User: The target is a bacterial thioredoxin family protein: MNKNKLRIELLLASPPTGKCQKLLNMVESIKDEVDRDVKLDVYFAGSSNTKTPSEGYKKAVRSKRIRIPASFVNGEKFSEKKIPKKEDFINKISQY
The starting antibody Fv is: VH: EVQLVESGGGLVQPGGSLRLSCAASGFTISGRIMTWVRQAPGKGLEWVSVIYSRGNTYYADSVKGRFTISRHNSKNTLFLQMNSLRAEDTAVYYCARLGVNPESYVWGQGTTVTVSS VL: DIQMTQSPSSLSASVGDRVTITCRASQSILQLLNWYQQKPGKAPKLLIFAASKLLTGAPSRFSGSGSGTDFTLTISSLQPEDFATYYCQQYYSSGSYTFGQGTKLEIK

Structure prediction before any mutation:
Amino acid sequence: MNKNKLRIELLLASPPTGKCQKLLNMVESIKDEVDRDVKLDVYFAGSSNTKTPSEGYKKAVRSKRIRIPASFVNGEKFSEKKIPKKEDFINKISQY
Amino acid sequence: EVQLVESGGGLVQPGGSLRLSCAASGFTISGRIMTWVRQAPGKGLEWVSVIYSRGNTYYADSVKGRFTISRHNSKNTLFLQMNSLRAEDTAVYYCARLGVNPESYVWGQGTTVTVSS
Amino acid sequence: DIQMTQSPSSLSASVGDRVTITCRASQSILQLLNWYQQKPGKAPKLLIFAASKLLTGAPSRFSGSGSGTDFTLTISSLQPEDFATYYCQQYYSSGSYTFGQGTKLEIK
Repeated sequence: MNKNKLRIELLLASPPTGKCQKLLNMVESIKDEVDRDVKLDVYFAGSSNTKTPSEGYKKAVRSKRIRIPASFVNGEKFSEKKIPKKEDFINKISQY
Repeated sequence: EVQLVESGGGLVQPGGSLRLSCAASGFTISGRIMTWVRQAPGKGLEWVSVIYSRGNTYYADSVKGRFTISRHNSKNTLFLQMNSLRAEDTAVYYCARLGVNPESYVWGQGTTVTVSS
Repeated sequence: DIQMTQSPSSLSASVGDRVTITCRASQSILQLLNWYQQKPGKAPKLLIFAASKLLTGAPSRFSGSGSGTDFTLTISSLQPEDFATYYCQQYYSSGSYTFGQGTKLEIK
């Protein structure tokens, strides 16, 4: 397993404004601060997805009502509705 | 083989300047988080400075305004410009690649700076 | 800057002993804490990251625990090669990677 690779998935409104734009901006900042090969996939509610979501993302969306904005780290749901603190996001990343 | 090699240490008078170099091999420093850490004789490790992937820089309060971290991507080399040196800057200086991915951590073997009249 | 305070500053122990070293942060750092081993004349060597995760290749007798402000490094059965100084380091604050003052472990 390549420990340097990290996949972040976001589910946002289209266009992303308010909390969705805040989360997107936060994740872009985190990419610069974690020294990882970050793959960022952004999905928009109500739009077709041209990327293959993680199995964990598909399972979470299928089995639960997901509140926007939502984030996933390596297929594990990390946040929904509320914007996490940047430090909590980095802490989650450090566990992979 | 991934490696960091520091150079440029030596003896300097208080108020003087030195420029430390850290040559990287086995990875490119462009876009990486690079750090200087020092250790005074018989003392603990002290973080000195960091440069992030997009080039923003941070410094410990003890060196802020006197030291400048930079890199030259085509030479794959990190630098620490040290001005207005003081006796308390006497230490072994390590360069390191640090970050949130510990499998990528690399430390050099250090270069010695002695500030003495 | 987040202050990191280690305890004890030094200790002596025998081969086979269980050794515990603690580190306290001046504010919560979540689990963003490393433990290093440093032998005289050498660069530090990472042992534990994310407070509790053992680096690949590090001996399994080392373990870490803690979250928030209080952290512990444990050596379950001390070996002669474990004579070294141990440091904790926080990486919680962007642009600040402060270390504890160190714990010197001497083996009888």
Where do they meet?

Model: Every structure and binding outcome here is a computed prediction, with no measurement behind it. Numbering runs sequentially along each chain; H: and L: mark the antibody's heavy and light chains, and target residues have no prefix.

The heavy chain covers the largely acidic stretch from D32 to R36, where a helix runs into a loop, and reaches K3 and N4. The light chain lies mainly along the C-terminal helix, from E87 to Q95.

User: What does the first round, H:R54→K + H:V100→R + H:E103→F, do?

Model: Predicted binding is improved, and this becomes the parent sequence. In CDR-H2, lysine preserves the salt bridge to D32. In CDR-H3, valine lay against V34 and S94, whereas arginine lies against V34 and I90 and pairs with E33. H:F103 touches K3, as glutamate did. H:N101 also gains a hydrogen bond to the D35 backbone, while H:I33 loses V34. The new charge pair may help, but no swap is isolated.

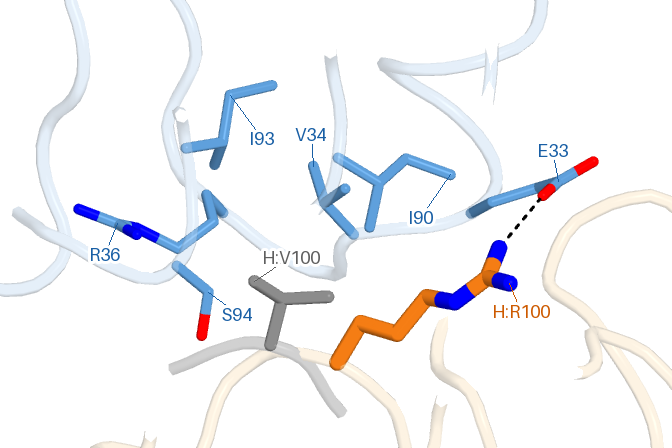
H:V100→R near E33, V34 and I90, with the old side chain gray, the new one orange and target residues blue. Each close-up shows one of several predicted models, with close polar atoms joined by dashes; only those that persist from model to model count as bonds in the text.

User: And H:R97→K + L:K53→T + L:S94→R?

Model: Predicted binding is sharply reduced, with no reliable pose from which to read new contacts. In the parent, H:R97 pairs with D35, L:K53 rests on Q95 and L:S94 grazes E33. Lysine keeps the charge at H:97 but may lack arginine's reach.

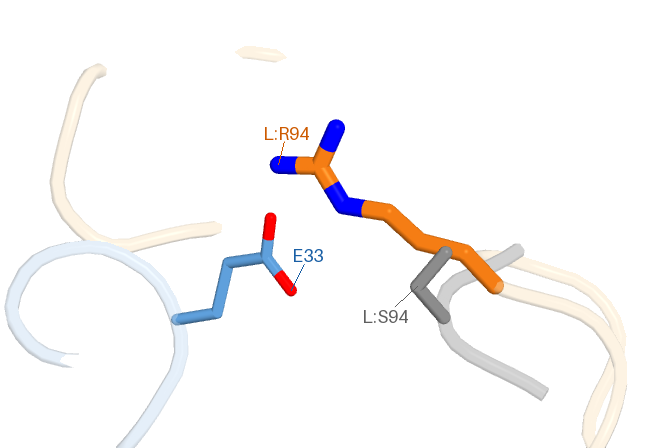
L:S94→R beside target E33.

User: What about H:K54→R + L:K53→R + L:Y91→W?

Model: The modelled complex becomes uncertain, and predicted binding is much reduced. Arginine at H:54 already paired with D32 in the starting design, so suspicion falls more on the light chain. Tryptophan removes the hydroxyl of L:Y91, which hydrogen-bonds to target S94, and a broader group replaces the lysine beside Q95.

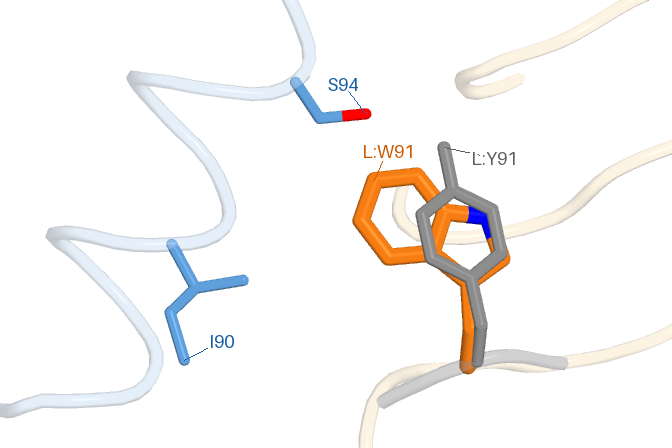
L:Y91→W, overlaid on the parent pose, near target I90 and S94.

User: How does H:Y52→T + H:R100→I + L:L30→K fare?

Model: Predicted binding is greatly reduced, without a trustworthy pose. Threonine removes the ring resting on E33, and isoleucine cannot form a salt bridge to that residue. In CDR-L1, lysine might seem suited to E87 and D88, but it replaces a leucine that fits against both and N91.

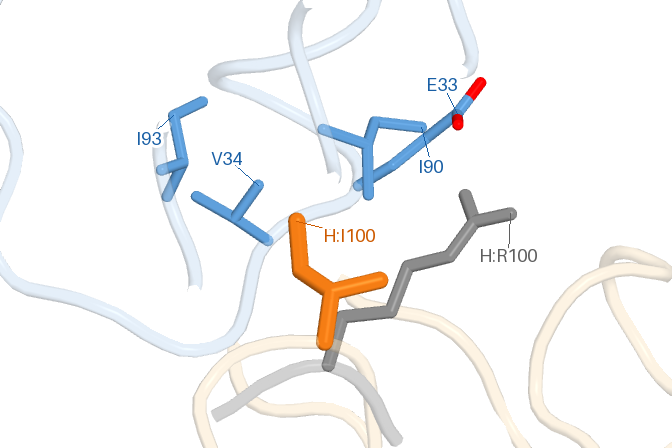
H:R100→I among E33, V34, I90 and I93.

User: Next is H:R32→P + H:Y52→N + H:R100→N.

Model: This also leaves predicted binding far reduced and the placement unresolved. The same ring and charge beside E33 are removed, now for short amides. H:R32 only brushes D35 in the parent, though proline could reshape CDR-H1.

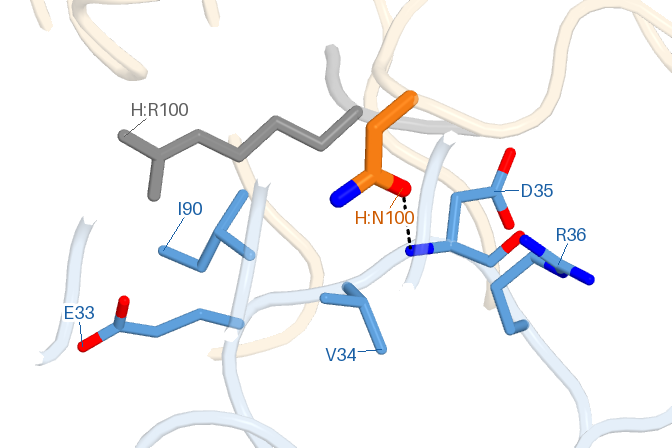
H:R100→N near E33, V34 and I90.

User: What happens with H:S53→N + L:Y92→F?

Model: Predicted binding is heavily reduced, and no dependable pose emerges. H:S53 hydrogen-bonds to the D32 backbone, where asparagine may be too large. L:Y92 leans on E87, and phenylalanine keeps its ring but drops the hydroxyl. Either swap could be responsible.

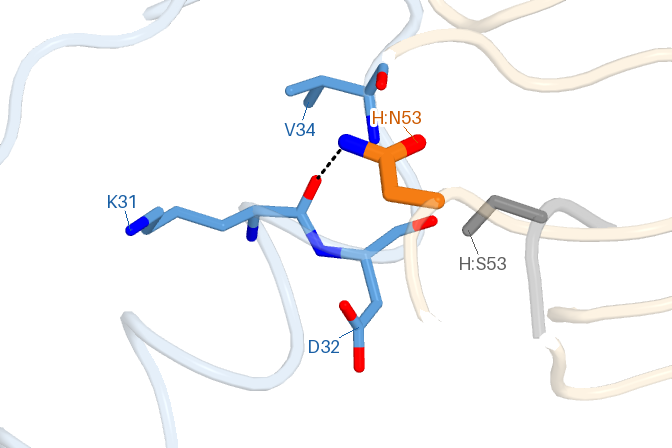
H:S53→N beside K31, D32 and V34.

User: And H:N56→S alone?

Model: Predicted binding is sharply reduced, and the pose is uncertain. This CDR-H2 asparagine has no lasting contact with the target, so the contacts do not explain the loss. An effect on loop shape is only a guess.

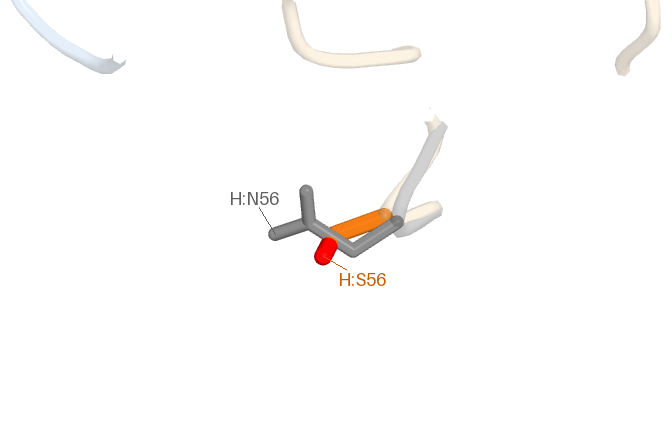
H:N56→S, overlaid on the parent pose, with no target residue close enough to draw.

User: What comes of H:I33→W + H:N101→S + H:F103→Y?

Model: Predicted binding is strongly reduced, with no settled arrangement. H:N101 hydrogen-bonds to N4 and the D35 backbone while lying against D35 and R36, a network that serine is probably too short to span. Tryptophan also adds bulk beside E33, and tyrosine adds a hydroxyl to the ring at K3.

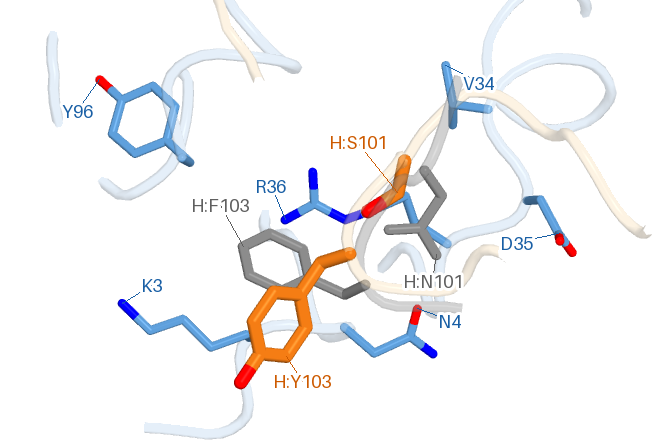
H:N101→S + H:F103→Y, overlaid on the parent pose, near K3, N4, D35 and R36.

User: How about L:A50→L + L:K53→A + L:Y92→D?

Model: The round ends with predicted binding greatly reduced and no credible pose. All three positions face the C-terminal helix. Leucine may crowd target S94 where alanine fits, the shortened L:53 may miss Q95, and aspartate could repel E87 where tyrosine rested.

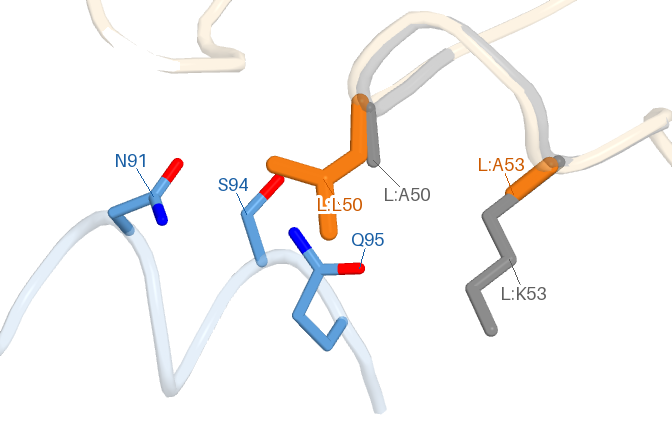
L:A50→L + L:K53→A, overlaid on the parent pose, near target N91, S94 and Q95.

User: What does H:S104→G + L:A50→G give?

Model: Predicted binding is much reduced, again with the pose in doubt. H:S104 only skims D35, and L:A50 meets target S94 with its methyl group. Glycine strips both side chains and may loosen the loops.

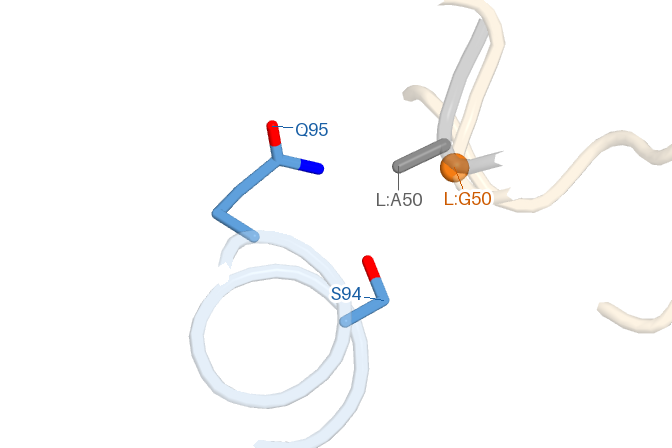
L:A50→G beside target S94 and Q95.

User: And H:R100→E on its own?

Model: Predicted binding is improved, making this the parent sequence. Arginine paired with E33 and touched V34 and I90. Glutamate keeps V34, gives up the other two and forms a salt bridge with R36. The position can evidently reach either charge, and R36 appears to be the better partner. A patch that is acidic overall can still suit an acid in the right spot.

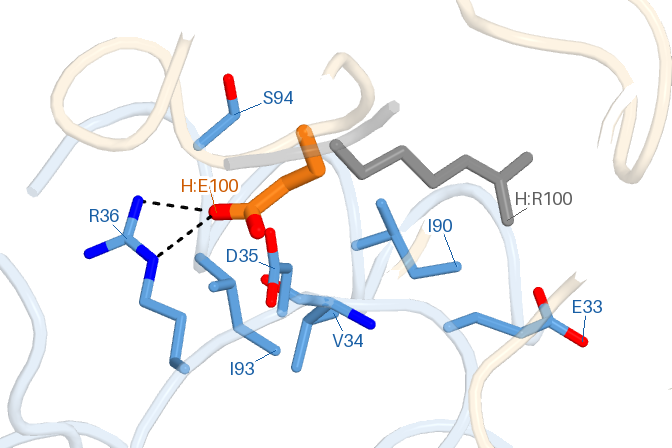
H:R100→E among E33, V34, R36 and I90.

User: What about H:L98→F + H:F103→V + L:L32→Y?

Model: Predicted binding is steeply reduced, and the antibody has no reliable placement. H:L98 just reaches D35 and L:L32 sits against N91, so rings there may overfill the available space. Valine also offers K3 less surface than phenylalanine.

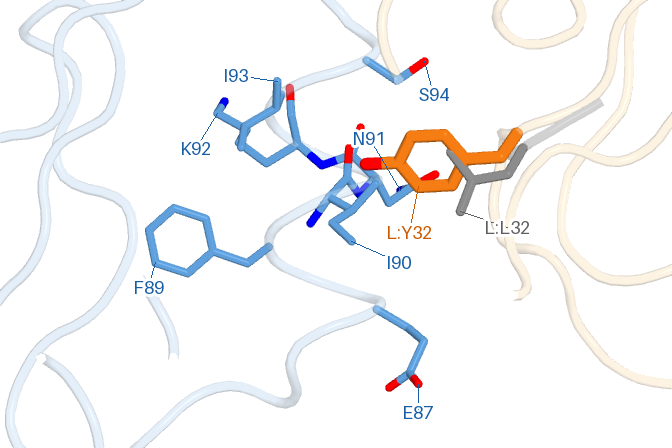
L:L32→Y, overlaid on the parent pose, near target I90, N91 and S94.

User: How does H:Y105→H + L:S94→T turn out?

Model: Predicted binding is improved, and both swaps enter the parent sequence. In CDR-L3, serine hydrogen-bonds to E33 in the outgoing parent. Threonine keeps that bond and also nestles against E33, plausibly through its extra methyl group. Neither residue at H:105 makes steady target contact, but an indirect contribution remains possible.

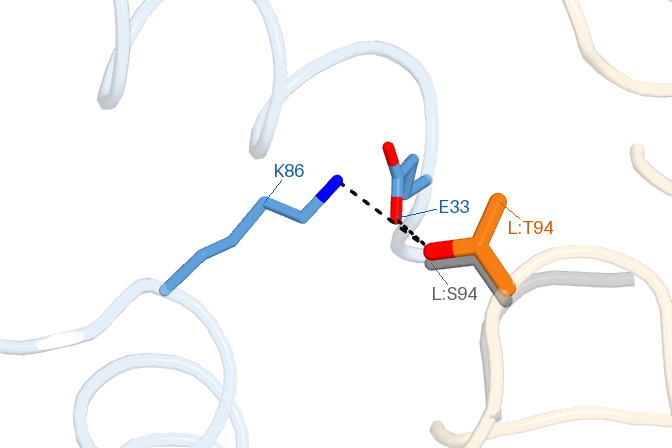
L:S94→T near target E33 and K86.

User: Next is H:I33→Y + H:S53→G + H:E100→R.

Model: Predicted binding is sharply reduced, though the new contacts can be read. H:I33 covers E33, V34 and D35, while tyrosine retains only D35. Glycine loses the hydrogen bond to the D32 backbone. Arginine trades the R36 salt bridge for E33, returning to the less favored residue at H:100. H:S104 also loses a hydrogen bond to D35, although L:Q31 gains one to Q95.

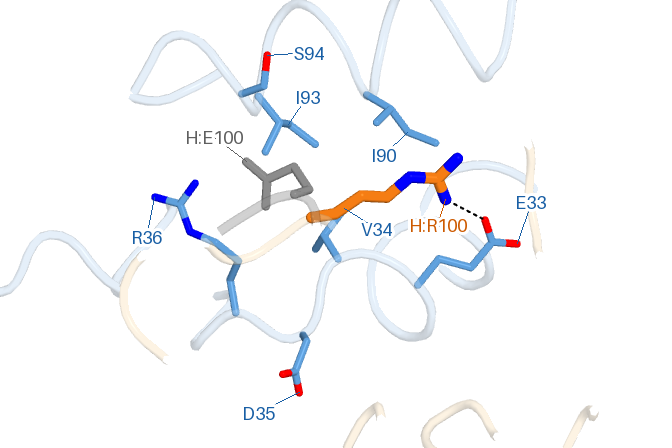
H:E100→R among E33, V34, R36 and I90.

User: What does H:I33→Y do by itself?

Model: Predicted binding is reduced, though less severely. Tyrosine only grazes E33 and D35 and misses V34, and L:Q31 loses its close fit against N91. Compact, branched isoleucine seems to suit this turn better than a long ring. The milder loss suggests that the other two swaps together added to the previous round's decline.

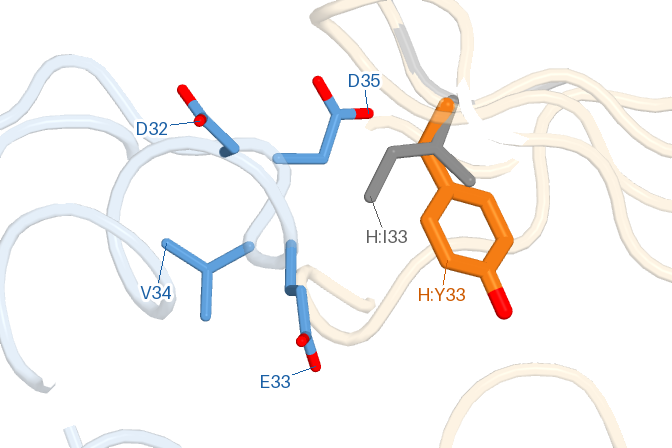
H:I33→Y beside D32, E33, V34 and D35.

User: And H:E100→L + H:F103→R + L:Q31→H?

Model: Predicted binding is greatly reduced, with no convincing pose. Leucine cannot pair with R36, arginine brings positive charge next to K3, and histidine may not reproduce the hydrogen bonding of L:Q31 to N91. Their separate costs are unknown.

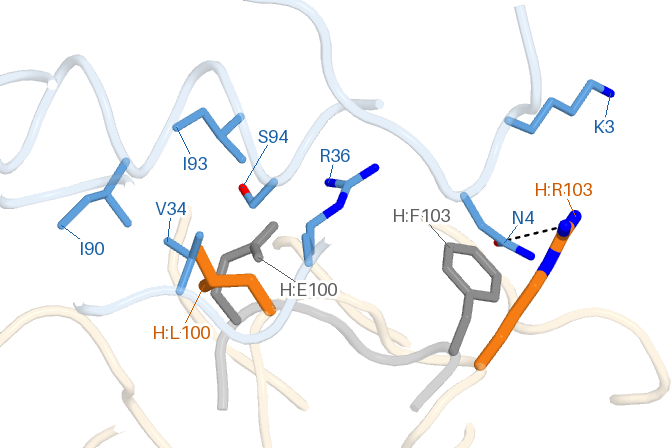
H:E100→L + H:F103→R near K3, N4, V34 and R36.

User: Which design comes out best, and what does this target want?

Model: The best carries H:R54→K + H:V100→E + H:E103→F + H:Y105→H + L:S94→T. Its predicted binding is greatly improved over the start, and its interface is confidently modelled.

Its sequence is: VH: EVQLVESGGGLVQPGGSLRLSCAASGFTISGRIMTWVRQAPGKGLEWVSVIYSKGNTYYADSVKGRFTISRHNSKNTLFLQMNSLRAEDTAVYYCARLGENPFSHVWGQGTTVTVSS VL: DIQMTQSPSSLSASVGDRVTITCRASQSILQLLNWYQQKPGKAPKLLIFAASKLLTGAPSRFSGSGSGTDFTLTISSLQPEDFATYYCQQYYSTGSYTFGQGTKLEIK

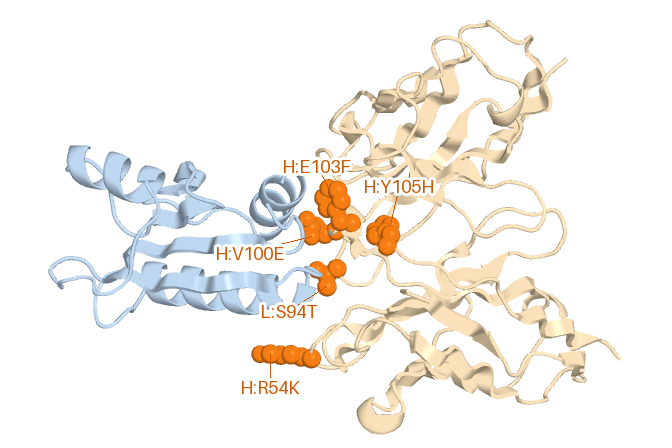
The final complex, with the target pale blue, the antibody pale orange and side chains that differ from the start as orange spheres.

The predictions favor matching charges one by one along the D32 to D37 stretch: H:K54 for D32, H:R97 for D35, H:R32 for D37 and H:E100 for R36. Single swaps best support glutamate over arginine at H:100, isoleucine over tyrosine at H:33 and, for unclear reasons, asparagine over serine at H:56.

Small polar side chains supply hydrogen bonds: H:S53 to the D32 backbone, L:T94 to E33, H:S104 to D35, and H:N101 to N4 and the D35 backbone. The rings of H:Y52 and H:F103 rest on E33 and K3. Along the C-terminal helix, the favored design keeps leucines at L:30 and L:32, L:Q31 bonding to N91, L:Y92 on E87, L:K53 on Q95, and L:A50 and L:Y91 at target S94.

The predictions disfavor extra bulk at close contacts, glycine in place of small contacting residues, and stripping out hydrogen-bonding or charged partners. Most of those warnings come from combined swaps with uncertain poses, so they apply more firmly to the combinations than to any one residue.